Q: The target is a STAS domain-containing protein from Actinomycetes: MTIEWNYTVQGRIAVLSVTGYLGPDAVRRFTGAIGWVAARDSGPVILDLTDLRGWSAEGQQAITEAARHLADAGRTLELAAIPADGSLVPTADCPPIPVHADLAAALIAHPAGSRD

The starting binder is a nanobody, numbered sequentially along its chain: QVQLVESGGGLVQTGDSLRLSCAASGRTISDYYMGWFRQAPGKERELVAAILAGDDRTYYADFAKGRFTISRDNAKNMLYLRMSSLKPEDTAVYYCAASDDFWALLKLLSGIYWGQGTQVTVSS

Predicted complex (target, then binder):
């Protein structure tokens, strides 16, 4: 089981869309995707999970690690469309990871032209 | 263990183009995040360009955008850097690099396999 990913920019906000299953075998690809997105722009990164089927404990850890790497550069990782059965937001040793109901909500939270 | 050998450096003039090559052995380059770094005298080593493992997506430092192109040939196990519109500021030793971890390349951390480097000198 693995993931596929796609990158878009919406109103100067990086959106990383991930589909498939974020299990142990997908962590390396996910880490590469996040690193690649981080290298291309600045500002918040929205992880769009609308079509993600789920994740393992290792997948959740990979998300936490990505948030930590971005926080080191003064940036945030934000999640959109977490599955209805709810994944836990990582705890006290992890930087804040805002969670939005869907991608539209995440984009509304970041009005276009935050640096216009 | 992957072993990397660069070639194609030399003395060129401002405005010239040059292609660097990196021959990999011991492992298949498609298994690695690959990159080119450079180091000018008295300066720190810096990332020039990178390419993802198992993917053709690329990253370029600002100074390289529009002038340099990273590519690879998995069949030949080769990584390339095509440099055009060369400037004296591009004078440096250029290194081929490989890592299992893309963050290592981005932040110049440990766990990077390095080639020996190839000198590029751009005269004014």

A: The structures and binding changes here are computed rather than measured, reflecting how a structure prediction model rates each variant's interface.

Q: What happens when the binder's aspartate 101 goes to glutamate and phenylalanine 102 to leucine?

A: The mutant ranks lower and is set aside. In the parent sequence, CDR3's Phe102 rests against the target's helical Gly35 and Trp36, while Asp101 only grazes target Thr31. The mutant has no reliable pose. Losing the ring may matter, but the two effects cannot be separated.

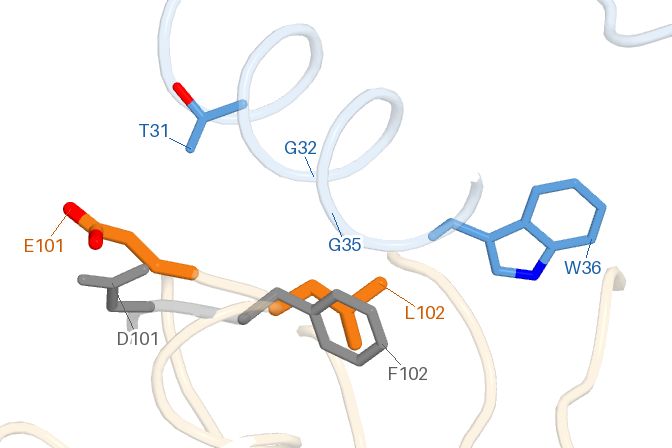
Aspartate 101 to glutamate and phenylalanine 102 to leucine, with old side chains gray, new ones orange, and target Thr31, Gly32, Gly35 and Trp36 blue. Dashes in these pictures mark polar contacts in a single prediction; the description keeps to bonds found in a majority of the models.

Q: What about tyrosine 59 to phenylalanine, in CDR2?

A: That is predicted to weaken binding. Tyr59 lies against target Ala39, a contact that does not explain why the hydroxyl matters, and the mutant's placement is uncertain.

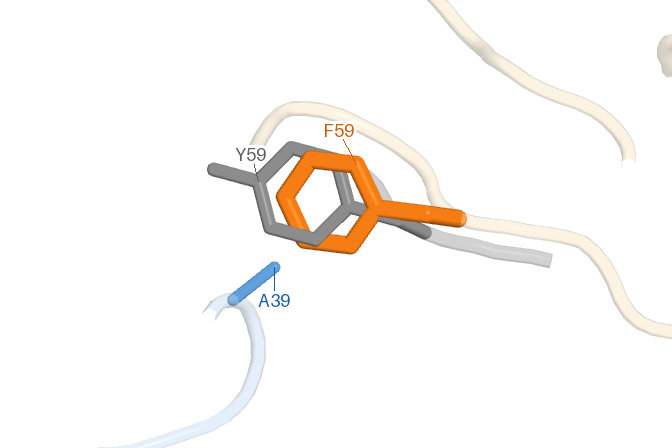
Tyrosine 59 to phenylalanine, beside target Ala39.

Q: And leucine 52 to valine, in the same loop?

A: It ranks lower. Leu52 nestles against the target's Trp5, on a strand, and Trp36, on a helix. The new contacts are unresolved, but valine, shorter and branched nearer the backbone, may fit these rings poorly.

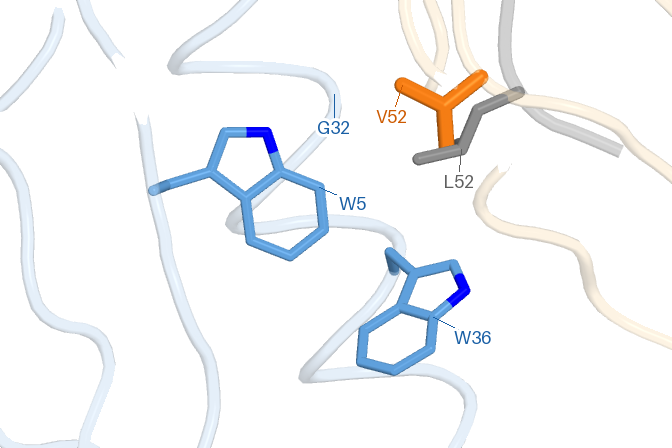
Leucine 52 to valine, with target Trp5, Gly32 and Trp36.

Q: How does leucine 52 to proline fare?

A: This mutation is predicted to be harmful, so leucine stays. No dependable complex emerges. Proline may fall short of the target's two tryptophans or distort the loop.

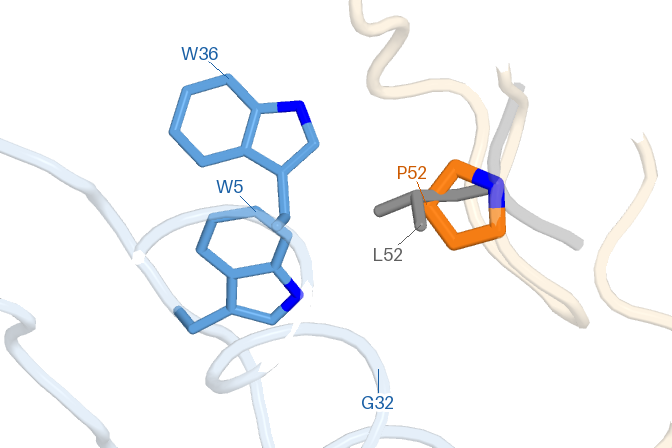
Leucine 52 to proline, with target Trp5, Gly32 and Trp36.

Q: What does glycine 54 to phenylalanine do?

A: It is predicted to strengthen binding and joins the parent sequence. This CDR2 glycine makes no consistent contact, whereas the ring lies against target Arg28 and Arg29, whose long side chains and flat charged ends plausibly suit an aromatic partner. Elsewhere, binder Tyr33 gains a hydrogen bond to target Gly32's backbone, Phe102 reaches that same glycine, and binder Trp103 meets target Ala66.

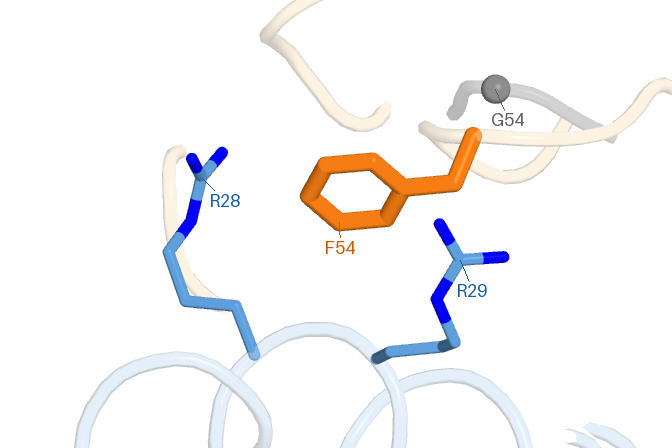
Glycine 54 to phenylalanine, beside target Arg28 and Arg29.

Q: And tyrosine 33 to isoleucine, in CDR1?

A: The mutant ranks lower than the new parent sequence. Tyr33 covers target Gly32 and hydrogen-bonds to the backbone there and at Arg28; isoleucine only brushes Gly32. Binder Phe102 also loses that glycine, though Trp103 picks up target Leu70. Glycine leaves a helix surface exposed, and a flat ring probably covers it better.

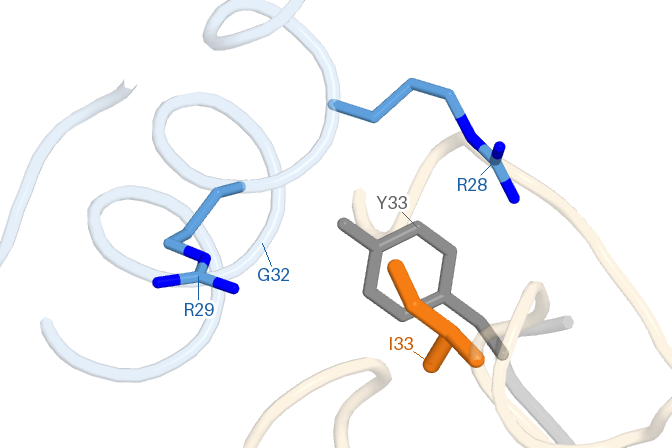
Tyrosine 33 to isoleucine, with target Arg28, Arg29 and Gly32.

Q: What about phenylalanine 102 to tyrosine?

A: That is predicted to be very damaging. Either ring contacts target Gly32, Gly35 and Trp36, but the mutant loses the hydrogen bonds from binder Tyr33 to target Gly32 and binder Lys107 to target His69, plus Trp103's contact with target Ala66. Accommodating the hydroxyl may shift the surrounding interface.

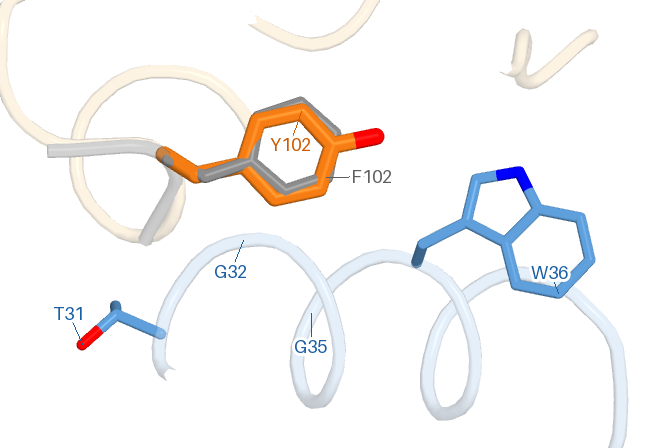
Phenylalanine 102 to tyrosine, with target Thr31, Gly32, Gly35 and Trp36.

Q: Suppose phenylalanine 54 goes to isoleucine and leucine 106 to valine?

A: Together they rank lower. Ile54 keeps target Arg28 but loses Arg29, and CDR3's Val106 gives up leucine's contacts with target Gly35 and Ala39. Binder Tyr33 and Phe102 both lose their hold on target Gly32. New contacts, from Tyr33 to target Arg28 and from binder Asp55 to target Trp5 and Arg29, apparently do not compensate. Either smaller side chain could be responsible.

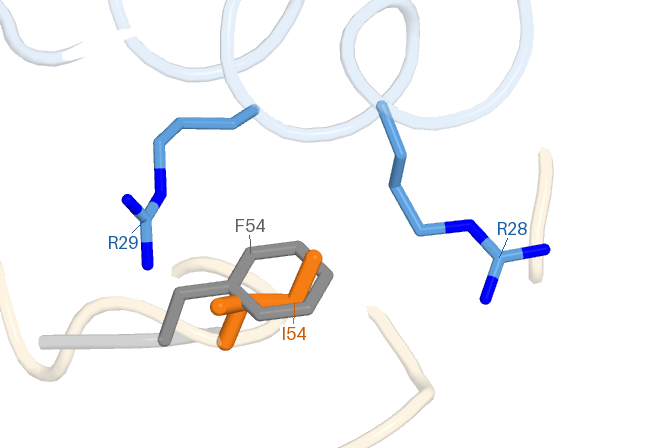
Phenylalanine 54 to isoleucine, beside target Arg28 and Arg29.

Q: And phenylalanine 102 to arginine with leucine 106 to arginine?

A: This pair is predicted to weaken binding greatly. The original residues cover an uncharged target patch formed by Gly32, Gly35, Trp36 and Ala39. The mutant cannot be placed with confidence, but burying positive charges there would probably be costly.

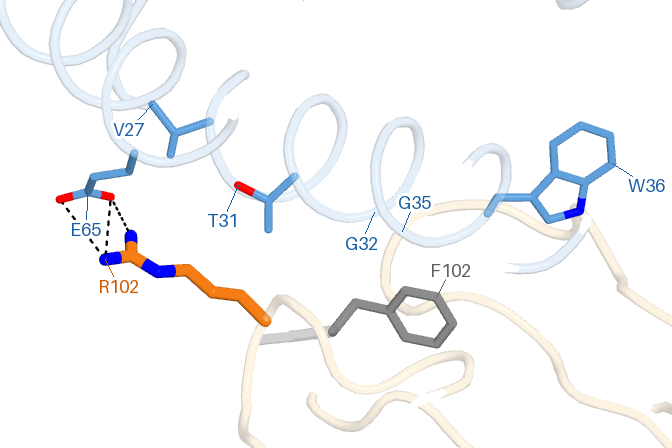
Phenylalanine 102 to arginine, with target residues including Gly32, Gly35 and Trp36.

Q: What comes of arginine 57 to proline with aspartate 100 to leucine?

A: The mutant ranks far lower. In the parent sequence, CDR2's Arg57 leans on target Trp5 and Trp36, and CDR3's Asp100 forms a salt bridge with target Arg28. Leucine cannot form that bridge and proline lacks arginine's reach, though neither cause is isolated and the new arrangement is uncertain.

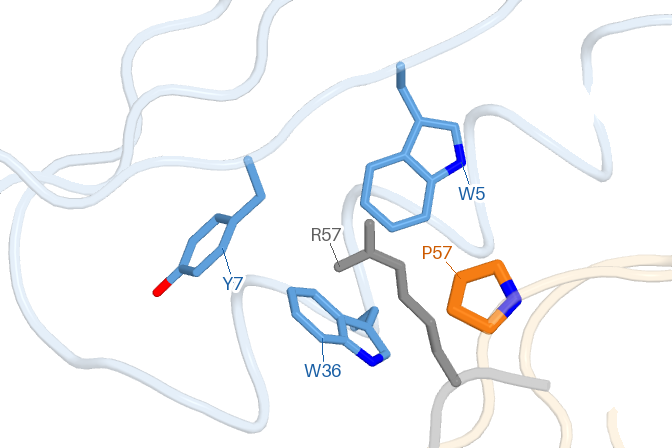
Arginine 57 to proline, with target Trp5, Tyr7 and Trp36.

Q: How about arginine 57 to tryptophan?

A: It is predicted to be very harmful. No trustworthy pose shows what replaces arginine's contacts with target Trp5 and Trp36. The double ring may be too bulky for the space beside them.

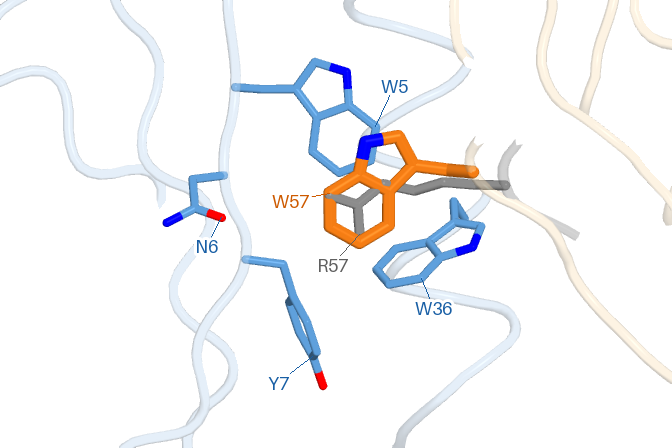
Arginine 57 to tryptophan, with target Trp5, Asn6, Tyr7 and Trp36.

Q: And arginine 57 to phenylalanine?

A: This one is predicted to be advantageous, and the parent sequence now carries it alongside Phe54. Like arginine, it contacts target Trp5 and Trp36. Binder Asp55 also settles against Trp5, hydrogen-bonds to it and forms a salt bridge with target Arg29. A single ring seems to supply aromatic packing without tryptophan's bulk.

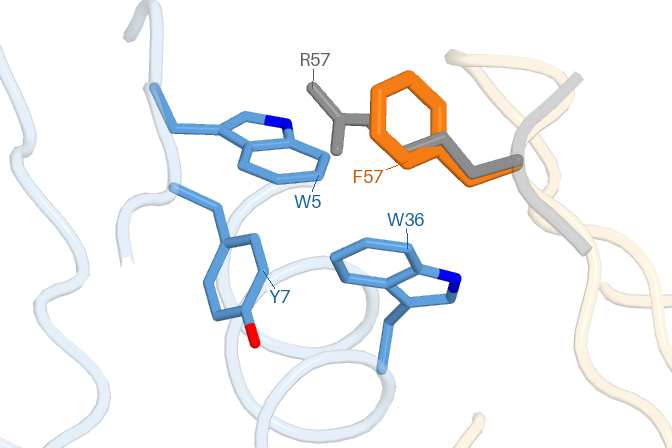
Arginine 57 to phenylalanine, with target Trp5, Tyr7 and Trp36.

Q: What does tryptophan 103 to phenylalanine do in CDR3?

A: It ranks far lower. Trp103 spans the target's Thr31, Ile34, Gly35 and Ala38 on one helical stretch and Ala66 and His69 on another. The mutant's contacts are unclear, but a smaller ring probably cannot bridge both.

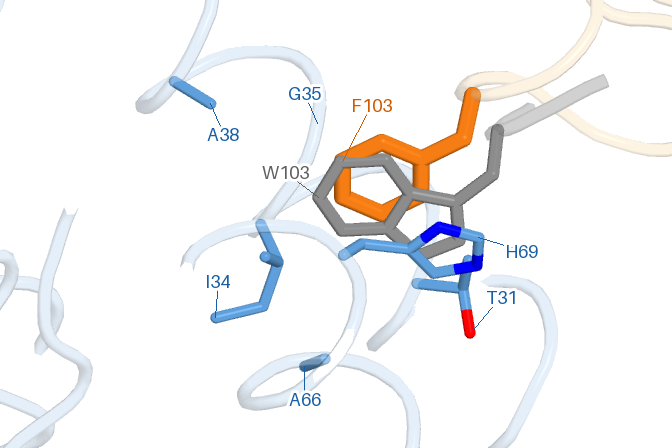
Tryptophan 103 to phenylalanine, with target Thr31, Ile34, Gly35, Ala38, Ala66 and His69.

Q: What about phenylalanine 57 to proline?

A: That is predicted to weaken binding sharply, and it yields no convincing pose. It removes the ring that meets target Trp5 and Trp36 and may strain the backbone. Proline here is thus unfavorable even with binder Asp100 intact.

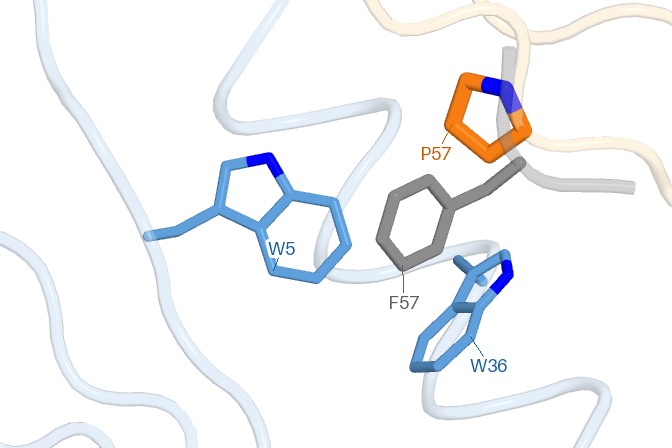
Phenylalanine 57 to proline, beside target Trp5 and Trp36.

Q: And tyrosine 32 to phenylalanine with tyrosine 33 to phenylalanine, in CDR1?

A: The mutant ranks far higher and becomes the parent sequence. Binder residue 32 only skims target Arg28, before and after. Phe33 still covers target Gly32 but loses tyrosine's hydrogen bonds to the target backbone. Given the isoleucine result, the ring seems to matter more than those bonds. The contacts do not explain the large gain, and neither mutation can be credited alone.

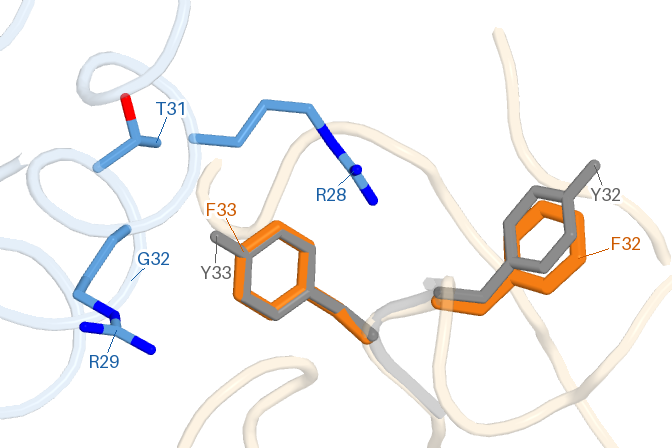
Tyrosines 32 and 33 to phenylalanine, with target Arg28, Arg29, Thr31 and Gly32.

Q: How does leucine 52 to isoleucine compare?

A: It is predicted to be highly damaging and is dropped. Leu52 now touches target Gly32 as well as Trp5 and Trp36, while the mutant has no reliable placement. Isoleucine matches leucine's size but branches like valine, which suggests that shape is decisive here.

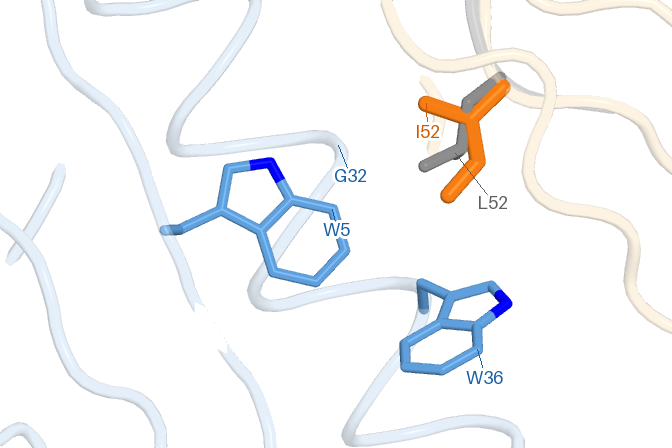
Leucine 52 to isoleucine, with target Trp5, Gly32 and Trp36.

Q: Which design ranks highest overall?

A: The one with phenylalanine replacing Tyr32, Tyr33, Gly54 and Arg57, which ranks far above the start: QVQLVESGGGLVQTGDSLRLSCAASGRTISDFFMGWFRQAPGKERELVAAILAFDDFTYYADFAKGRFTISRDNAKNMLYLRMSSLKPEDTAVYYCAASDDFWALLKLLSGIYWGQGTQVTVSS

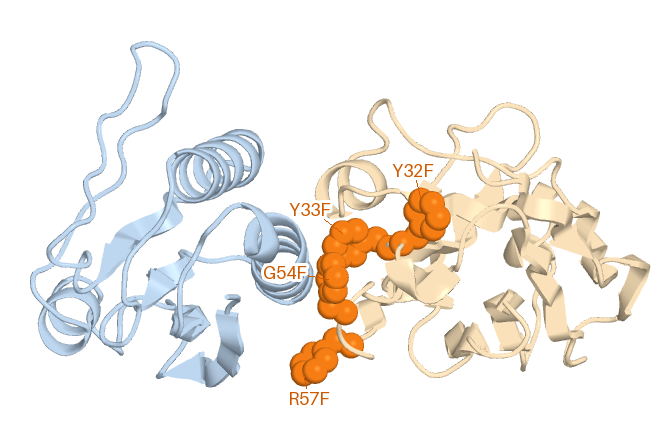
The whole final complex, with the target pale blue, the binder pale orange and side chains that differ from the start as orange spheres.

Q: What does this target want from a binder?

A: The predictions favor closely fitted nonpolar side chains over the target helix bearing Gly32, Gly35 and Ala39: the binder's Phe33, Phe102 and Leu106, with Tyr59 alongside and Trp103 bridging to the next helix. They favor Leu52 and Phe57 against target Trp5 and Trp36, and Phe54 against target Arg28 and Arg29.

Polar contacts complete the modelled interface, though none of these is probed alone. Binder Asp100 and Lys107 pair with target Arg28 and Asp72, respectively, and binder Asp55 hydrogen-bonds to target Trp5.

In the binder, the predictions argue against valine, isoleucine or proline at 52, tryptophan or proline at 57, isoleucine at 33, phenylalanine at 59 or 103, tyrosine at 102, and paired arginines at 102 and 106. Exact shape appears to count as much as nonpolar character, since even conservative swaps can rank far lower.